Substitutions in a helical minibinder against a Zixibacteria GIY-YIG domain protein

The target is a GIY-YIG domain-containing protein from candidate division Zixibacteria bacterium RBG-1, possibly just one domain of the full protein.

Target sequence: MNNWTKWIPFPKPEEIRQIEAPKDFGVYQLRNTRTNEYVLFGIGGNLNERMKSLMPKPYGIGTRNNTEKREYVLANHKDIKYRITSTQNREEAKRIEENLKAQNNHIFNT

The site consists largely of loops, including target residues Lys23 to Phe25, Gly45 and Asn46, and Ile61 to Arg64. Helices beside them contribute charged side chains such as Glu49, Lys52, Arg90 and Lys94. The binder was an 86-residue miniprotein that met this surface with two helices.

Starting binder: SLEEIAAVKAEMKAVEKERRAFNRKASATDKMIEELKASGIGPKKVAKLEDAHEVHKAETSEKFDDQLEVLYKRLKKLEKEEAALQ

Here is the predicted structure of the unmutated complex.
């Protein structure tokens, strides 16, 4: 059984580097509470580092080619909540990610 | 083959071990940087150090994630091929 956190407010852009997330394997999911839409999901072996890339520079860090996602998050951050679940390894995280993708109900469903 | 599957799993475990070791070192550096910021000494130099460290963490984290994704895809292909022989 997946052990998701509560839905947590997404940090302001200038606070993204202090985002609360595990520094180990896990899955994250974002929801827009104003529109009641699931936004995006992802995995990483350091979830904390992975989630810092969800904001564009100068706020966030990373080289991933996800400009549309970052622009959405910047524009909508006040309405976004996120949740996470820690996993023991990448295989667990990947299975959860695949289940989320199969729901086909996220704005960015990749 | 079952041997190839085992080899890929072993390689993934080695990369995961490397990632966890890096994460531990990075966390120690995070703590050191927080202590430097609290000291108030050389704030511009500390900010540059923090920025370089954050970039290094991001690049290294992406490298590990990319390595594991390649191995994961290879593992799934091998597992599918093995299941078809059953």
């Amino acid at each position: 059984m997946n052990n998701w956190t509560k839905w947590i407010p997404f940090p302001k852009p200038e606070e993204i580097r202090q985002i609360e997330a595990p520094k180990d394997f896990g899955v994250y999911q974002l929801r827009n509470t104003r529109t009641n839409e699931y936004v995006l999901f992802g995995i990483g072996g350091n979830l904390n580092e992975r989630m810092k890339s969800l904001m564009p520079k100068p706020y966030g860090i990373g080289t991933r080619n996800n400009t549309e996602k970052r622009e959405y998050v910047l524009a909508n951050h006040k309405d976004i909540k996120y949740r996470i679940t820690s996993t023991q390894n990448r295989e667990e995280a990947k299975r959860i990610e695949e289940n989320l993708k199969a729901q086909n109900n996220h704005i960015f469903n990749t | 083959s079952l041997e190839e599957i085992a080899a890929v799993k072993a390689e993934m475990k080695a990369v995961e071990k490397e990632r966890r070791a890096f994460n531990r070192k990075a966390s120690a550096t995070d703590k050191m940087i927080e202590e430097l910021k609290a000291s108030g000494i050389g704030p511009k130099k500390v900010a540059k150090l923090e920025d370089a460290h954050e970039v290094h963490k991001a690049e290294t984290s992406e490298k590990f994630d990319d390595q594991l994704e390649v191995l994961y895809k290879r593992l799934k292909k091998l597992e599918k091929e093995e299941a078809a022989l059953q």

All structures and outcomes here were computed rather than measured, so real binding may differ. Each mutant carried a substitution in the binder and was compared with the reference, meaning the best design up to that point.

1. T60V was predicted to improve binding. Neither threonine nor valine at this helix 2 position made steady contact with the target, so the effect was presumably indirect, perhaps through local packing within the binder. Elsewhere, binder Arg19 gained a salt bridge to target Asp24 and a hydrogen bond to the target Gly45 backbone, while binder Asp65 paired with target Arg90. This mutant became the reference.

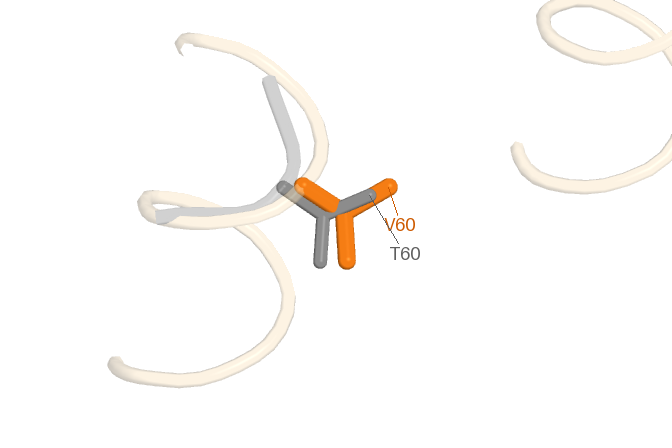
T60V, with no target residue near enough to draw; close-ups show the old side chain in gray, the new one in orange and target residues in blue. Each close-up shows one of several predicted models, with close polar atoms joined by dashes; the text counts only contacts that most of the models share.

2. D65A was strongly disfavored by the calculation. In helix 2, the aspartate had rested against target Gly44, hydrogen-bonded to the Gly45 backbone and formed a salt bridge with Arg90. Alanine's methyl group can supply neither polar interaction, and the mutant could not be placed on the target with confidence. That suggests the aspartate helped anchor the binder.

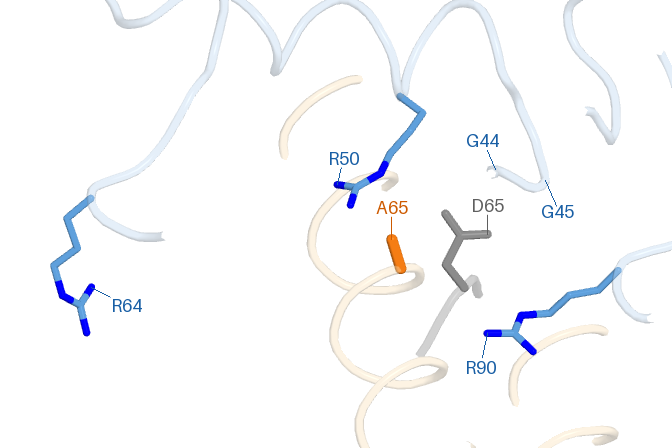
D65A with target Gly44, Gly45, Arg50, Arg64 and Arg90.

3. E69D left predicted binding about the same. The helix 2 glutamate had paired with target Arg90 and Lys94, whereas the shorter aspartate reached only Arg90. Salt bridges from binder Asp65 to target Arg90 and binder Lys76 to target Glu91 also disappeared, so this charged patch apparently tolerated some rearrangement. Glu69 was retained.

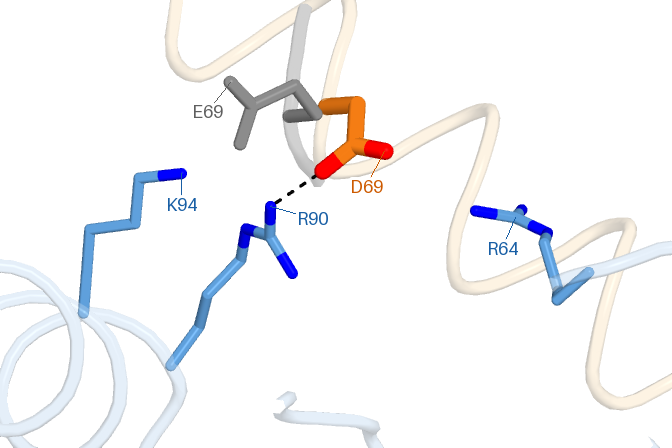
E69D with target Arg64, Arg90 and Lys94.

4. With E62P, predicted binding was much weaker. Binder Glu62, in helix 2, had lain along the target loop from Gly62 to Arg64, hydrogen-bonding to the side chain and backbone of Thr63 and, through its own backbone, to Arg64. Proline touched target Arg50 instead, and the binder shifted. The lost loop contacts probably mattered, and proline's tendency to distort helices may have added to the cost.

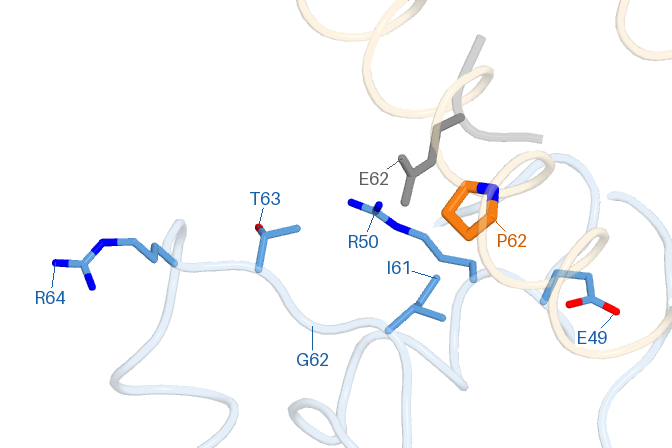
E62P with target Glu49, Arg50 and Ile61 to Arg64.

5. E62Y was predicted to impair binding severely. Tyrosine made contacts of its own, lying against target Glu49, Arg50, Ser53 and Arg64 and hydrogen-bonding to the backbones of Glu49 and Ser53. Like proline, however, it gave up the hydrogen bonds to Thr63 and Arg64. The shared loss suggests that engaging this loop mattered more than filling the nearby space.

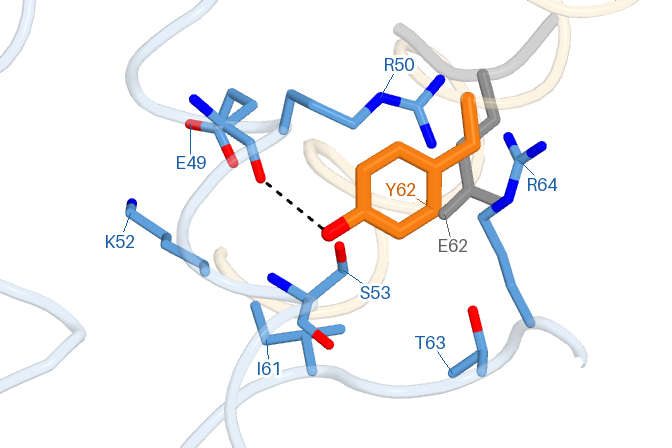
E62Y with target Glu49, Arg50, Lys52, Ser53, Ile61, Thr63 and Arg64.

6. The calculation heavily disfavored D30E. The helix 1 aspartate had formed a salt bridge with target Lys23, but glutamate found no steady partner. Binder Arg19, further along the helix, also lost hold of target Asp24, Phe25 and Gly45. Since the charge was unchanged, the extra methylene probably put the carboxylate in the wrong place.

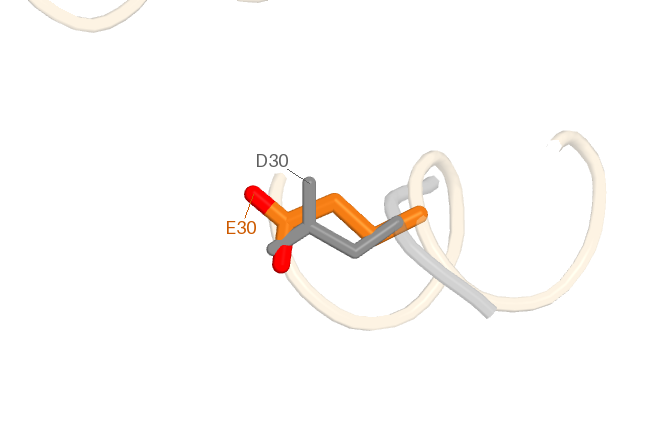
D30E, with the old binder laid onto the new pose and no target residue near enough to draw.

7. D65E gave weaker predicted binding. Glutamate preserved the aspartate's interactions with target Gly44, Gly45 and Arg90, and also touched Arg50. However, binder Asn23 lost its hydrogen bond to the target Lys23 backbone, and binder Glu62 lost contact with target Gly62. The longer side chain may have nudged its neighbors out of place, a milder penalty than removing the carboxylate with alanine.

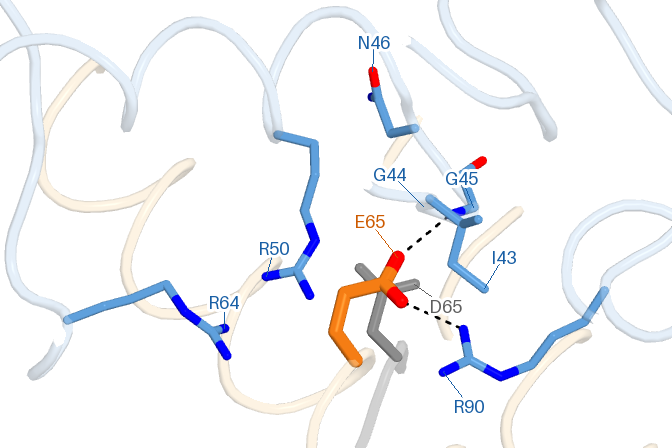
D65E with target Ile43 to Asn46, Arg50, Arg64 and Arg90.

8. K57N was neither favored nor disfavored by the calculation. The helix 2 lysine had formed a salt bridge with target Glu49 while sitting near the like charge of target Lys52. Asparagine still touched Glu49 but gave up both the attraction and the repulsion, which may have roughly canceled. Lys57 stayed in the reference.

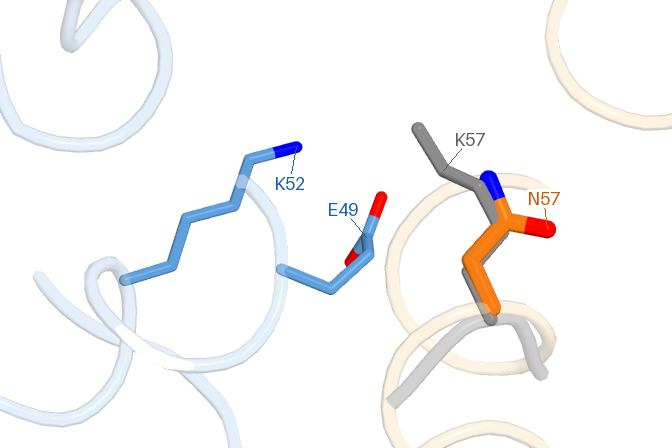
K57N with target Glu49 and Lys52.

9. Predicted binding was far weaker with K57R. Arginine kept the salt bridge to target Glu49, but its charge now lay near target Lys23 as well as Lys52. In helix 1, binder Glu16 lost contact with target Phe25, and binder Arg19 lost its bonds to target Asp24 and Gly45. With lysine and asparagine both tolerated, the likely problem was a larger cation reaching toward another positive charge.

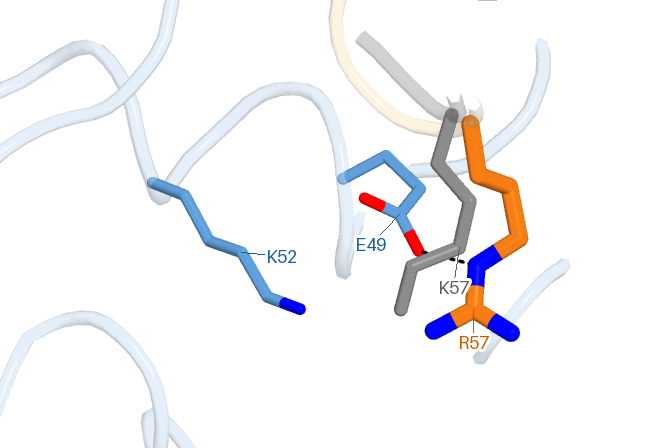
K57R with target Glu49 and Lys52.

10. S27H was predicted to impair binding greatly. The helix 1 serine had only grazed target Lys23, and histidine made no steady contact at all. One turn away, binder Asn23 lost its hydrogen bonds to target Asn46 and the Lys23 backbone. The bulkier ring may have disturbed the seating of the helix without offering anything in return.

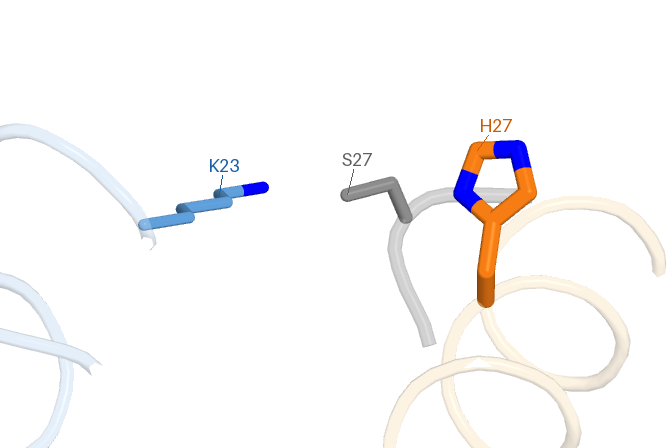
S27H with target Lys23.

11. S27D was favored by the calculation. Where serine had made only glancing contact, aspartate lay against target Lys23 and formed a salt bridge with it. A short acid plausibly suited this spot because it could join binder Asp30 around the lysine without histidine's bulk. Binder Glu16 also gained a hydrogen bond to the target Arg90 backbone, although binder Arg19 lost its bonds to target Asp24 and Gly45. The new reference carried T60V and S27D.

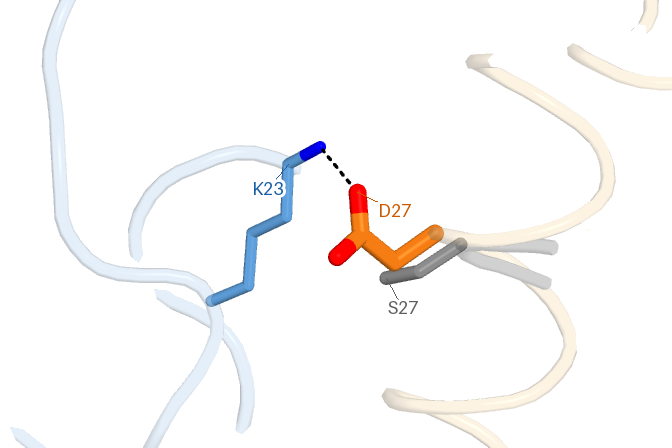
S27D with target Lys23.

12. D51E made no appreciable difference to predicted binding. Either acid at this helix 2 position formed a salt bridge with target Arg17. Unlike binder positions 30 and 65, it accepted the extra length, perhaps because the flexible arginine could adjust. Asp51 was kept.

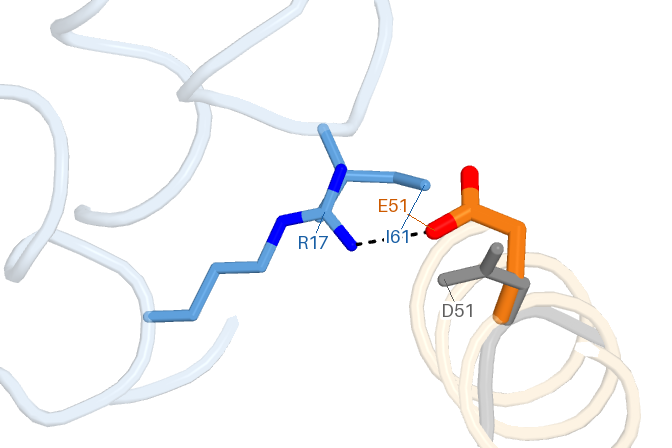
D51E with target Arg17 and Ile61.

13. With R19F, predicted binding was stronger. Phenylalanine in helix 1 touched the same target residues as arginine had: Phe25, Gly45 and Asn46. By this stage the arginine had no salt bridge, so a neutral side chain may have fitted the patch at less cost than an unpaired charge. Binder Asp65 also regained its contacts with target Gly44 and Arg90. R19F joined T60V and S27D in the reference.

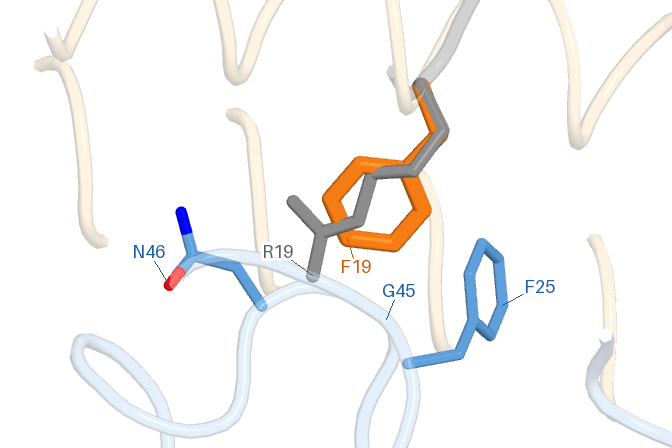
R19F with target Phe25, Gly45 and Asn46.

14. F19Q left predicted binding essentially unchanged. Glutamine touched only target Gly45, giving up Phe25 and Asn46, and binder Asp65 lost its salt bridge to target Arg90. The tolerance of these losses suggests that the previous gain owed more to removing arginine than to adding an aromatic ring. Phe19 remained in the reference.

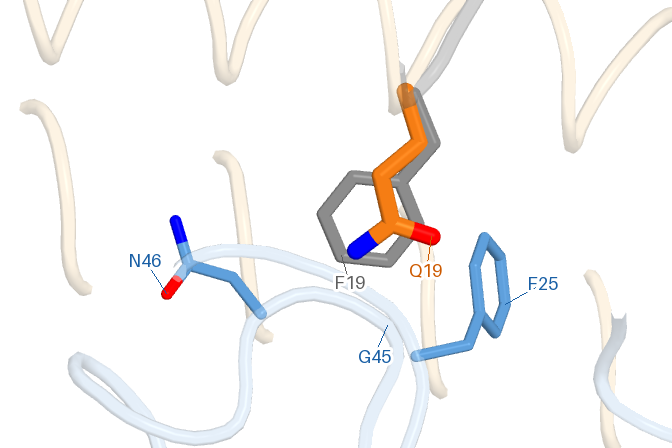
F19Q with target Phe25, Gly45 and Asn46.

15. L68E was strongly disfavored by the calculation. The helix 2 leucine had nestled against target Phe25 and Arg90. Glutamate kept only the Arg90 contact, without forming a salt bridge. Binder Phe19 also lost contact with target Phe25, and new contacts from binder Phe64 did not make up the difference. A carboxylate probably disrupted the small hydrophobic cluster around the target's ring.

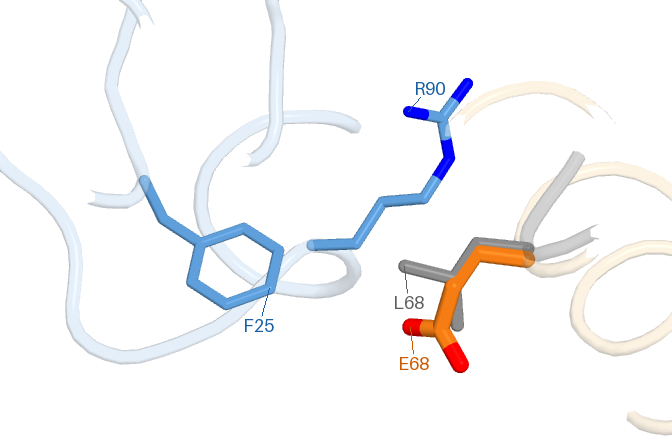
L68E with target Phe25 and Arg90.

16. F19Y had little effect on predicted binding. Tyrosine preserved the contacts with target Phe25, Gly45 and Asn46 and added hydrogen bonds to the backbones of the latter two. These may only have repaid the cost of taking the hydroxyl out of water. Phe19 was again retained.

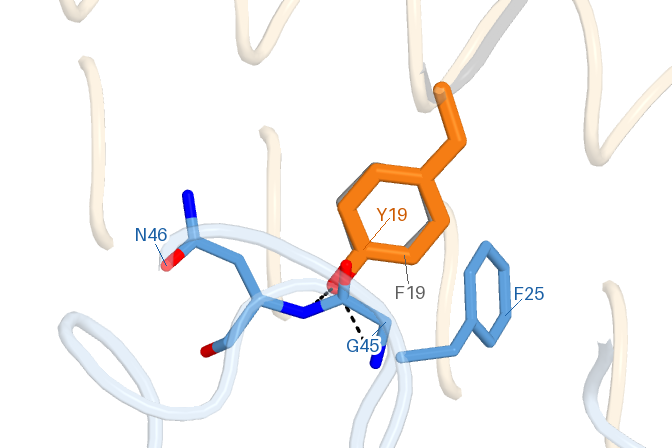
F19Y with target Phe25, Gly45 and Asn46.

17. D66N was neutral in the calculation. The helix 2 aspartate had formed a salt bridge with target Arg64, whereas asparagine made no steady target contact. That ion pair apparently contributed little, as is common for salt bridges exposed to water. The reference did not change.

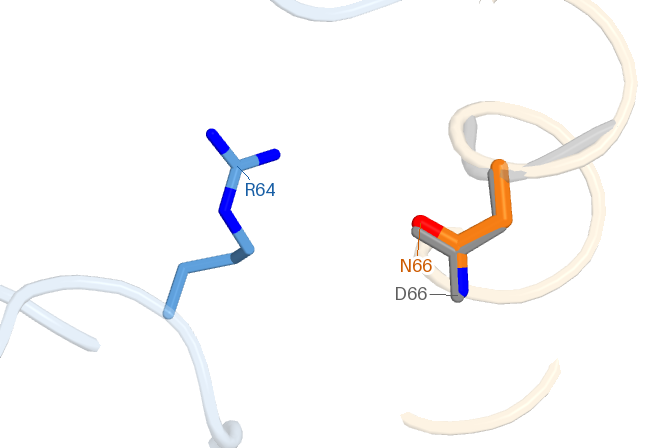
D66N with target Arg64.

The best design overall combined T60V, S27D and R19F. Its predicted binding was much stronger than that of the starting binder, and its interface was modelled with confidence.

Final binder: SLEEIAAVKAEMKAVEKEFRAFNRKADATDKMIEELKASGIGPKKVAKLEDAHEVHKAEVSEKFDDQLEVLYKRLKKLEKEEAALQ

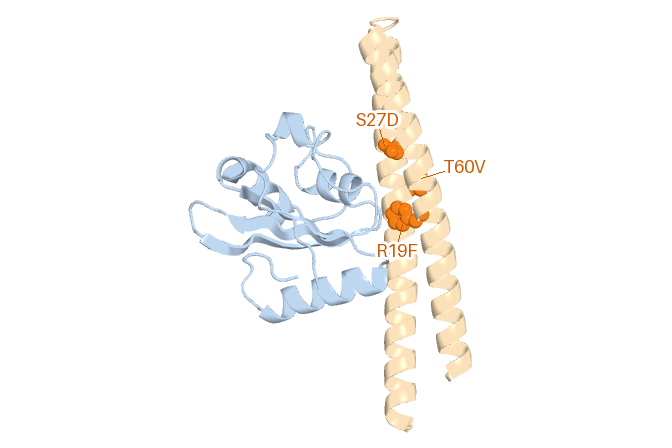
The whole final complex, with the target in pale blue, the binder in pale orange and the side chains that differ from the start as orange spheres.

The predictions favored precisely placed acids on the binder: Asp27 and Asp30 against target Lys23, Glu62 along the target loop at Thr63 and Arg64, and Asp65 between target Gly45 and Arg90. Near target Phe25, they favored hydrophobic Leu68 and an uncharged residue at binder position 19, where phenylalanine, tyrosine and glutamine were comparable. Valine was preferred to threonine at binder position 60, despite making no steady target contact.

Binder positions 51 and 69 accepted either acid, and positions 57 and 66 tolerated asparagine. The calculation argued against lengthening Asp30 or Asp65, cutting Asp65 back to alanine, or replacing Glu62 with proline or tyrosine. It also disfavored histidine at binder position 27, arginine at 57 near the target's lysines, and an acid at 68 beside the target's Phe25 ring.